User: The target is ribosomal protein L7Ae from Bacillota.

Target sequence: MDSKEKLLGTLGLCQRAGKLKSGEFAVLEAIRKKTAIMVIVSNDASDNTKKEFSDKCSYYKVPIYFYGTMDELGHAIGKDVRTSLAITDAGFAKTLIKNLLSEKSTEEM

Starting nanobody: QLQLVESGGGLVQAGGSMRLSCAASRNVIFYFMGWHRQAPGKQRELVAKILANVAFYADSVKGRFTISRDNTKNTVYLQMNSLKVEDTAVYYCAALEDYDNTVYWGQGTQVTVSS

The two are predicted to dock like this:
Amino acid sequence: MDSKEKLLGTLGLCQRAGKLKSGEFAVLEAIRKKTAIMVIVSNDASDNTKKEFSDKCSYYKVPIYFYGTMDELGHAIGKDVRTSLAITDAGFAKTLIKNLLSEKSTEEM
Amino acid sequence: QLQLVESGGGLVQAGGSMRLSCAASRNVIFYFMGWHRQAPGKQRELVAKILANVAFYADSVKGRFTISRDNTKNTVYLQMNSLKVEDTAVYYCAALEDYDNTVYWGQGTQVTVSS
């Protein structure tokens, strides 16, 4: 199973466990309340959306990562398109970070 | 823009230990961080990488090296134990900015392991 399949599958498990918030309002609320352990925004979100979440996450010191498409994120959690997700559980967050690190690196080429 | 400065290198006997530091000019909590090394006549290779508190290591250093970070000091560390002559290299700190895939490099610090 490649790391993308593992990451998206983990999002599905996280949603079923009640440890994931999705949608702009719910994610912004989780950021402000500091219940978000990390935030994922789709790569195909608009520049305005990316800036809004980046600014909020920076202010509240919440990790933010850019991954996948809005279709992929929505499908992974059994919903329509989603541009943003907040993970509210440290265990799921660690698994997701591990998958992100396996796909991205400071390696050349 | 982002500046990385390595320190802590030098001469050490085989079997010894050394800790490298990488000081960042600003907060790098969201960056993919890595240590690379380049021995004379060889290509630069990844040694260790970290995102948040999750780390991966090259097979050649696994069990001997530990990457860690202190976000209050904007600093990433490489603790090197049980050093071997083949660990001799210039060690570089690197940071990947996720949203635009820009990689920043330090100037490197020399580590020399003598037998």

Reply: All structures and binding effects here are model predictions, not measurements.

User: Numbering each chain sequentially, what do the binder substitutions p.Phe32Tyr, p.Phe56Gln and p.Val103Asp do?

Reply: Predicted binding is greatly reduced. Originally, binder Phe32 in CDR1 and Phe56 in CDR2 flank the target's helical Leu101, while CDR3's Val103 meets target Thr106. The mutant has no reliable pose, leaving the cause unclear.

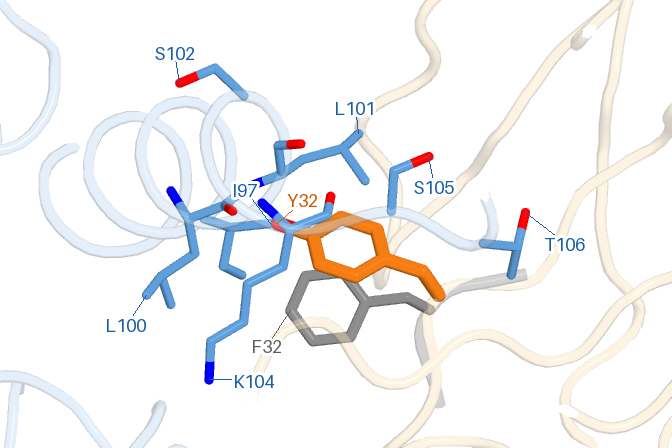
Overlaid on the earlier pose, p.Phe32Tyr (old gray, new orange) appears beside target Leu101 and Lys104 (blue). Each close-up shows one of several predicted models, with close polar atoms joined by dashes; the discussion ignores those that don't recur across predictions.

User: What about p.Lys49Pro and p.Val54Asp?

Reply: Predicted affinity decreases sharply, with no dependable pose. Proline cannot reproduce binder Lys49's hydrogen bond to target Leu101's backbone, and aspartate probably suits target Ile97 and Leu101 less than valine does.

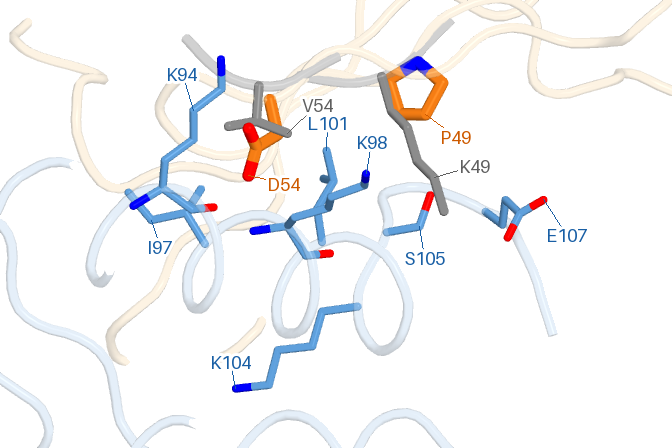
An overlay shows p.Lys49Pro and p.Val54Asp near target Ile97 and Leu101.

User: And p.Phe32Tyr, p.Leu96Tyr and p.Asp98Ser?

Reply: This mutant comes out far behind in the prediction. Serine cannot keep binder Asp98's salt bridge to target Lys104, though uncertain placement prevents assigning blame.

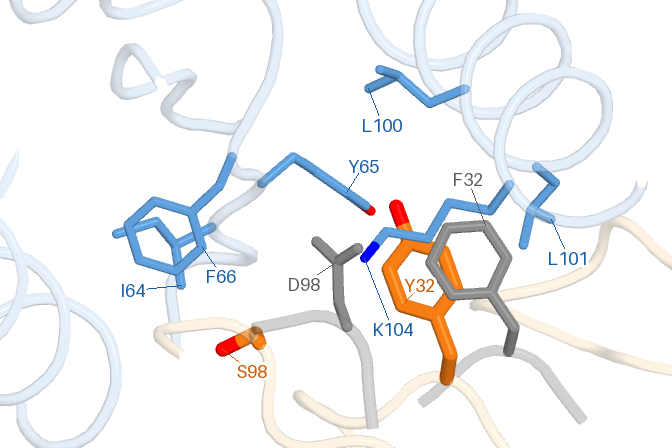
Target Phe66 and Lys104 accompany p.Phe32Tyr and p.Asp98Ser.

User: How about p.Phe32Ser, p.Leu51Val, p.Phe56Leu and p.Asp98Ser?

Reply: They are computed to be very unfavorable. Three side chains around target Leu101 shrink, plausibly removing hydrophobic cover, but the new contacts are unresolved.

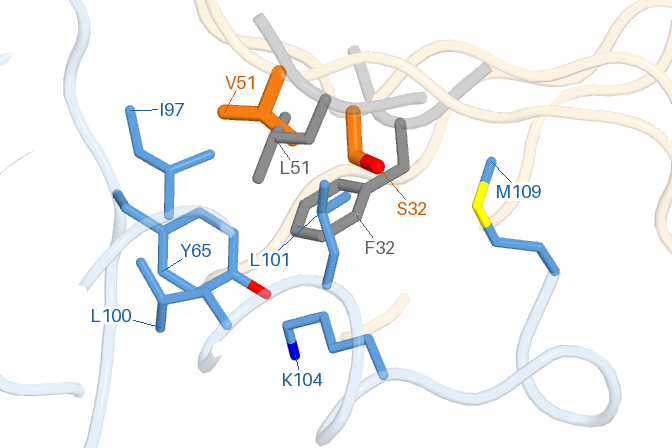
Here p.Leu51Val and p.Phe32Ser appear with target Tyr65 and Leu101.

User: What follows from p.Phe30Tyr, p.Phe32Met, p.Ala55Lys and p.Ala94Thr?

Reply: Predicted binding is much reduced, without a trustworthy pose. Binder Phe30 originally rests on target Val62 and Pro63, and binder Ala94 on target Thr106; either fit might suffer.

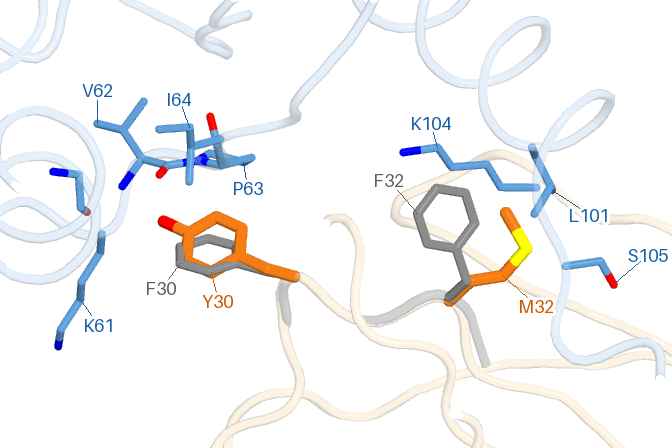
An overlay places p.Phe30Tyr and p.Phe32Met near target Pro63 and Leu101.

User: And p.Phe30Asn, p.Phe32Tyr, p.Phe56Glu and p.Leu96Tyr?

Reply: Predicted affinity decreases steeply. The rings meeting target Pro63 and Lys98 disappear, but no credible pose shows whether that matters.

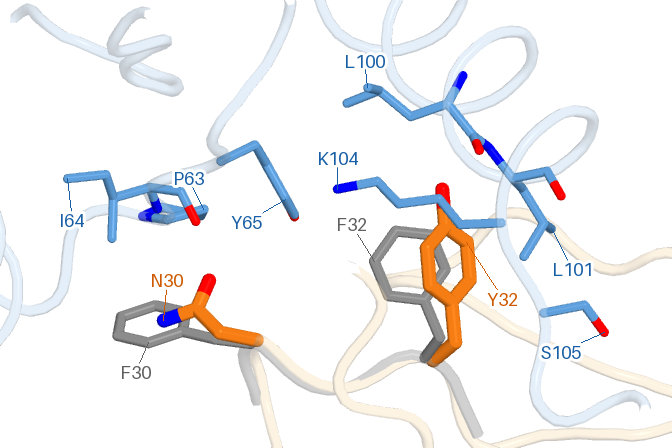
Target Pro63 and Leu101 frame overlaid p.Phe30Asn and p.Phe32Tyr.

User: What about p.Phe32Tyr and p.Phe56Glu?

Reply: The pair comes out ahead in the prediction and becomes the working design. Both positions retain target Leu101. Binder Tyr32 trades target Leu100 for Met109, while binder Glu56 leaves target Lys98 and hydrogen-bonds to Ser102, which a phenyl ring cannot do. These gains may outweigh contacts lost at target Thr106. The previous mutant's setback therefore seems tied to its additional substitutions.

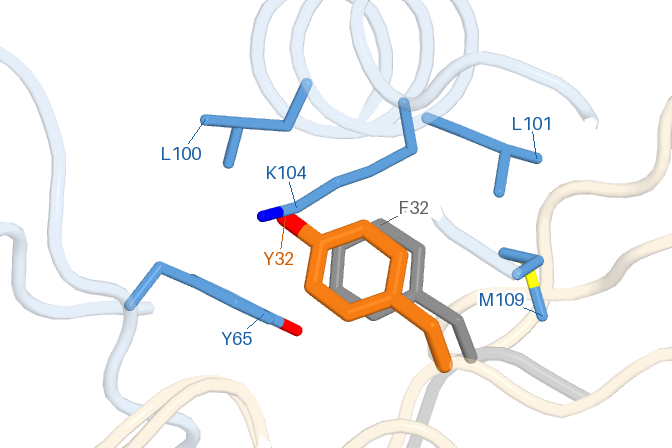
Target Leu101, Lys104 and Met109 surround p.Phe32Tyr.

User: From there, p.Phe30Tyr, p.Tyr32Glu and p.Leu51Val?

Reply: Predicted binding is severely reduced, and placement is uncertain. Losing binder Tyr32's ring and shortening Leu51 may uncover the hydrophobic patch around target Leu101.

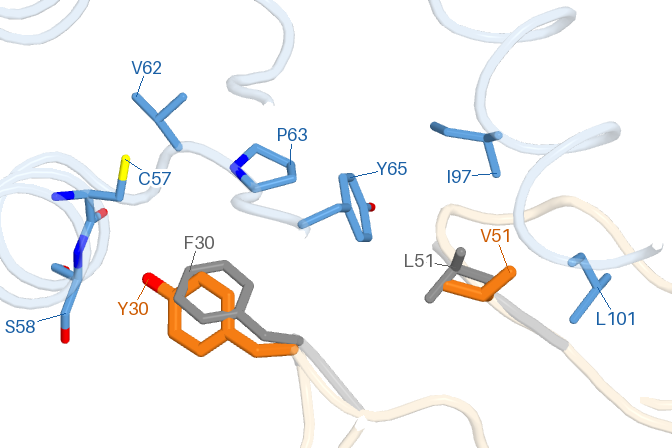
An overlay shows p.Phe30Tyr and p.Leu51Val near target Pro63 and Tyr65.

User: And p.Phe30Trp with p.Val54Glu?

Reply: This is computed to be strongly unfavorable, with no settled pose. Tryptophan might crowd target Val62 and Pro63, while glutamate brings charge where valine meets target Ile97.

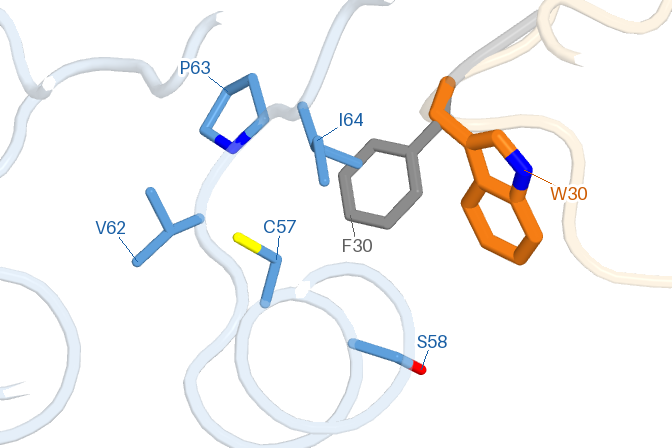
Overlaid p.Phe30Trp sits beside target Val62 and Pro63.

User: What of p.Tyr32Ile, p.Glu56Asp, p.Leu96Asp and p.Asp98Glu?

Reply: The mutant falls far behind in the prediction. Its geometry is unresolved, but changing the acids' lengths could disturb hydrogen bonds to target Ser102 and Phe66.

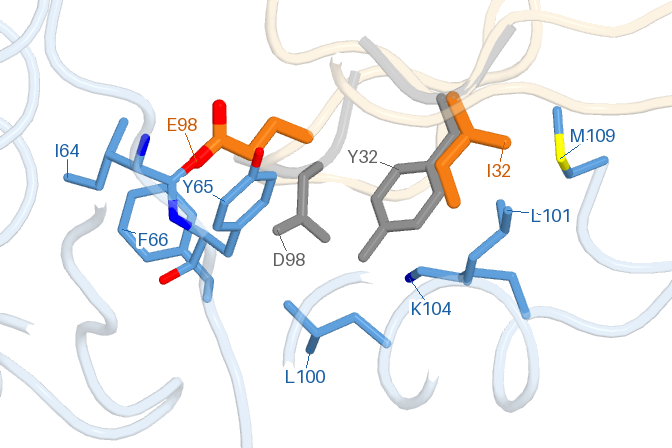
Target Phe66 and Lys104 accompany overlaid p.Asp98Glu and p.Tyr32Ile.

User: How do p.Tyr32Leu, p.Lys49Gly, p.Leu51Asp and p.Val103Ala fare?

Reply: Predicted affinity decreases greatly, with no reliable placement. Glycine removes the side chain bonding to target Leu101's and Lys104's backbone, and aspartate probably fits poorly against target Tyr65 and Ile97.

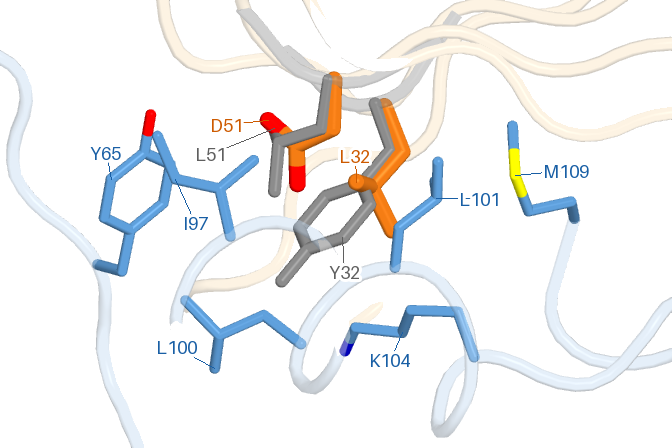
An overlay places p.Leu51Asp and p.Tyr32Leu near target Tyr65 and Leu101.

User: And p.Tyr32Asn, p.Glu56Asp and p.Asn101Asp?

Reply: Predicted binding is heavily reduced. New contacts are uncertain, but asparagine may cover target Leu101 poorly, and binder Asp56 may fall short of target Ser102.

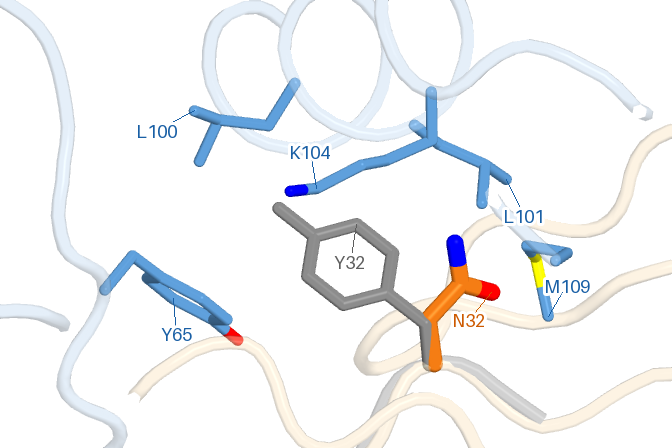
Overlaid p.Tyr32Asn appears with target Leu101 and Met109.

User: What about p.Leu51Ile, p.Ala52Val and p.Tyr99Phe?

Reply: They are computed to be very unfavorable. Binder positions 51 and 52 both lose target Ile97, whereas binder Phe99 keeps target Lys50 and Phe66. Branching near the backbone may spoil CDR2's fit despite preserving hydrophobicity.

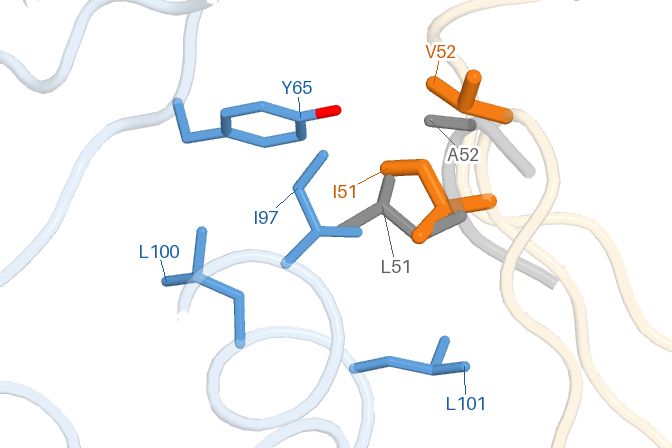
Target Tyr65 and Ile97 accompany p.Leu51Ile and p.Ala52Val.

User: And p.Phe30Ile, p.Tyr32Phe, p.Ile50Thr and p.Leu51Tyr?

Reply: This mutant comes out behind in the prediction. Binder Tyr51 gains a hydrogen bond to target Ile64's backbone but leaves Tyr65 and Leu101, while binder Ile30 shifts from target Val62 and Pro63 to Cys57, Ser58 and Ile64. The rearrangement apparently costs more than it returns.

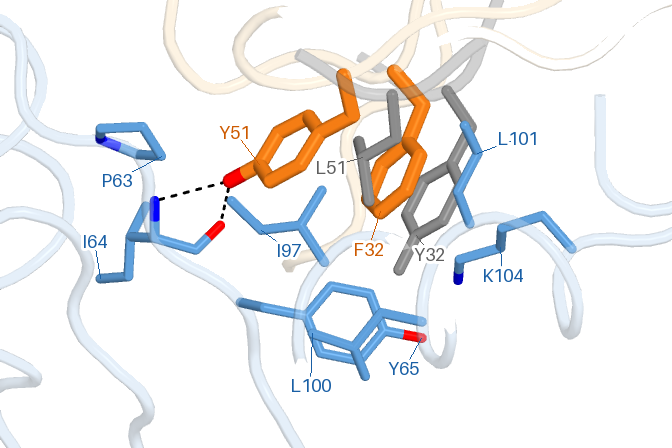
Here p.Tyr32Phe and p.Leu51Tyr appear with target Ile64 and Leu101.

User: How about p.Phe30Ser, p.Met33Leu and p.Tyr99Arg?

Reply: Predicted affinity increases greatly, making this the working design. Binder Ser30 exchanges packing against target Val62 and Pro63 for a hydrogen bond to Ile64's backbone, and binder Ile29 now covers that proline. A small hydroxyl plausibly suits this strand, though its effect is not isolated. Binder Arg99 retains target Lys50 and Phe66; binder position 33 still only grazes target Met109.

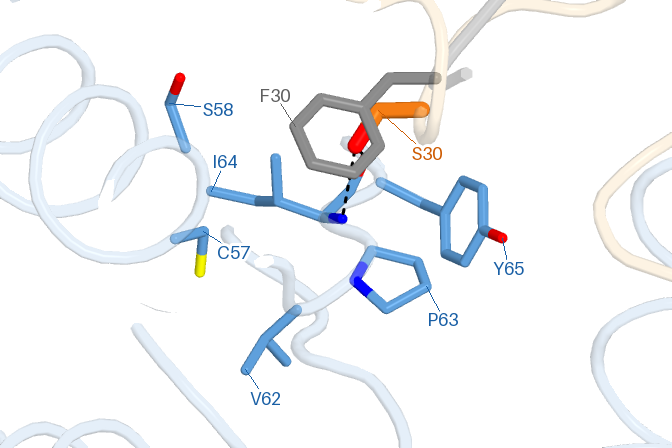
Target Pro63 and Ile64 lie beside p.Phe30Ser.

User: From there, p.Tyr32Trp, p.Gly34Met, p.Val54Leu and p.Asp98Tyr?

Reply: Predicted binding is drastically reduced. Every replacement is larger, suggesting crowding, and the salt bridge to target Lys104 cannot persist. No dependable pose distinguishes these explanations.

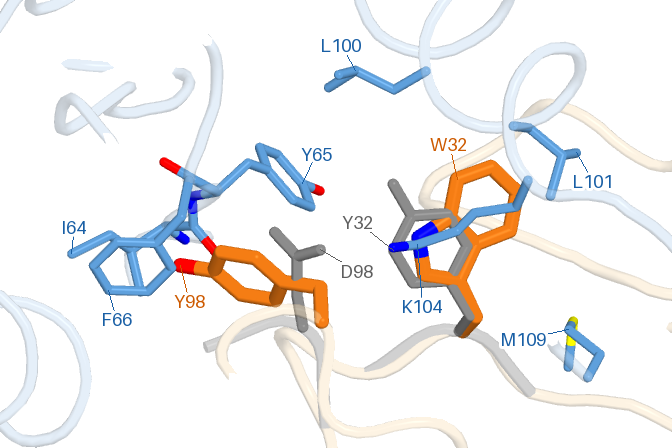
An overlay shows p.Asp98Tyr and p.Tyr32Trp near target Phe66 and Lys104.

User: And p.Tyr31Leu, p.Leu96Tyr, p.Asp98Ser and p.Asp100Tyr?

Reply: The set is computed to be favorable and joins the working design. Binder Ser98 keeps the bond to target Phe66's backbone but loses the Lys104 salt bridge. Binder Tyr96 leaves target Glu108, keeps Met109 and hydrogen-bonds to that lysine, perhaps compensating. Binder positions 31 and 100 make no lasting contact. The same substitutions at 96 and 98 occur in the third mutant, so context seems important.

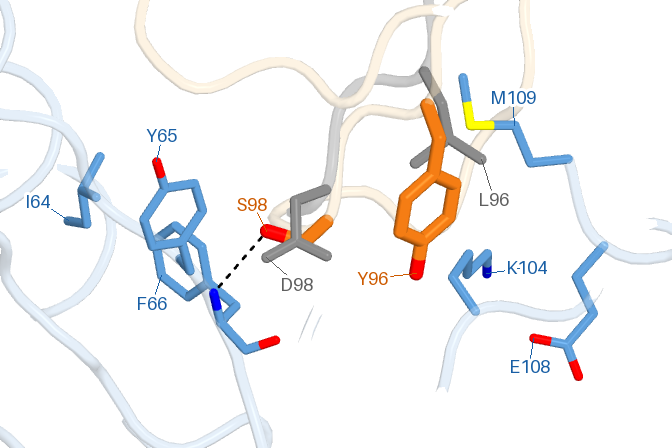
Target Phe66 and Lys104 frame p.Asp98Ser and p.Leu96Tyr.

User: What of p.Val28Ile, p.Ala52Ser, p.Asn53Asp and p.Val103Asn?

Reply: Predicted binding is essentially unchanged, so the working design stays. Binder Asn103 bonds to target Glu108's backbone and touches Met109 without evident net benefit. Binder Ser52 retains target Ile97, and the other two positions lack steady contacts.

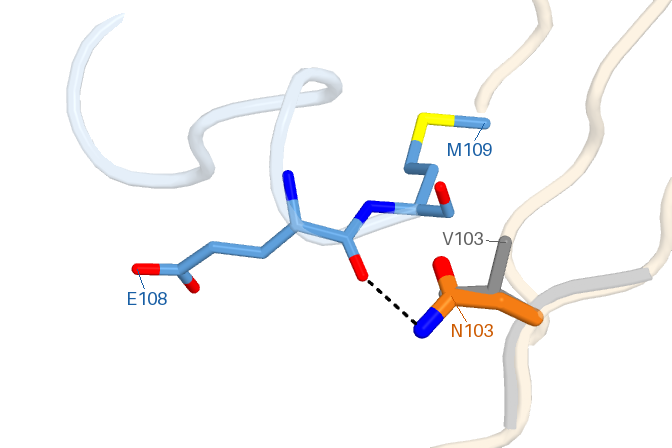
Target Glu108 and Met109 accompany p.Val103Asn.

User: And p.Asn27Tyr, p.Glu56Ser and p.Arg99Ser?

Reply: This mutant lands far behind in the prediction. Binder Glu56's hydrogen bond to target Ser102 disappears, as does the one binder Arg99 now makes to target Ser54, probably because serine lacks the reach. Binder Tyr27's new contact with target Ser58 apparently cannot compensate.

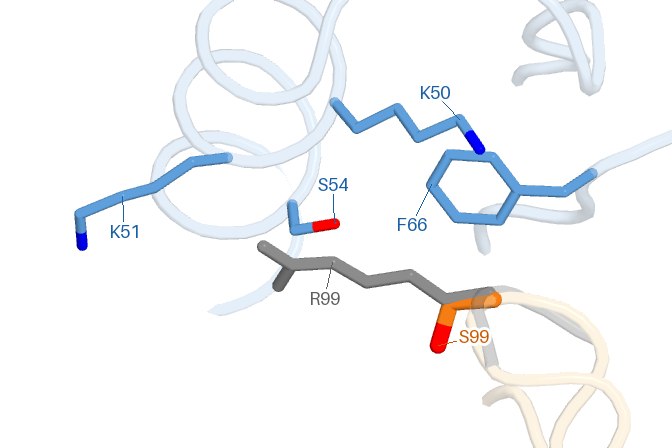
Here p.Arg99Ser appears with target Ser54 and Phe66.

User: Which design leads overall, and what does this target want?

Reply: The seventeenth mutant leads, far ahead of the start in the prediction. It carries p.Phe30Ser, p.Tyr31Leu, p.Phe32Tyr, p.Met33Leu, p.Phe56Glu, p.Leu96Tyr, p.Asp98Ser, p.Tyr99Arg and p.Asp100Tyr.

Final sequence: QLQLVESGGGLVQAGGSMRLSCAASRNVISLYLGWHRQAPGKQRELVAKILANVAEYADSVKGRFTISRDNTKNTVYLQMNSLKVEDTAVYYCAAYESRYNTVYWGQGTQVTVSS

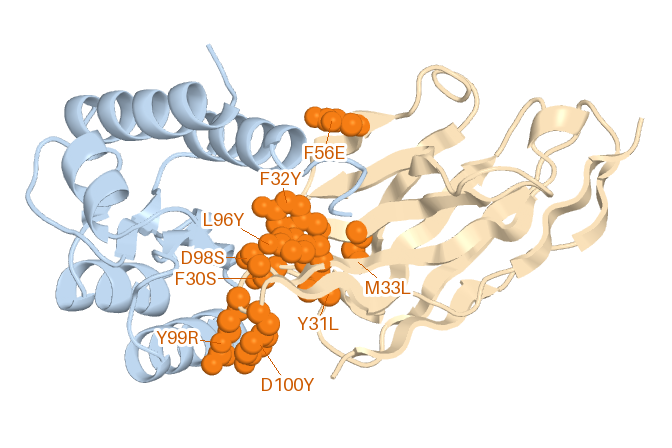
The final complex shows the target pale blue, the binder pale orange and substituted side chains as orange spheres.

The predictions favor hydrophobic cover over target Tyr65, Ile97 and Leu101, supplied by binder Tyr32, Leu51, Val54 and a small residue at 52. Along the target strand, they favor small hydroxyls at binder positions 30 and 98, bonding to the backbone of target Ile64 and Phe66. Longer side chains supply the surrounding hydrogen bonds: binder Lys49 to target Leu101's and Lys104's backbone, and binder Glu56, Tyr96 and Arg99 to target Ser102, Lys104 and Ser54, respectively.

On the binder, the predictions disfavor combinations that put charge at 51 or 54, branch near the backbone at 51 or 52, remove or enlarge the ring at 32, or shorten 56 and 99. Because every mutant combines substitutions, these individual preferences remain inferences.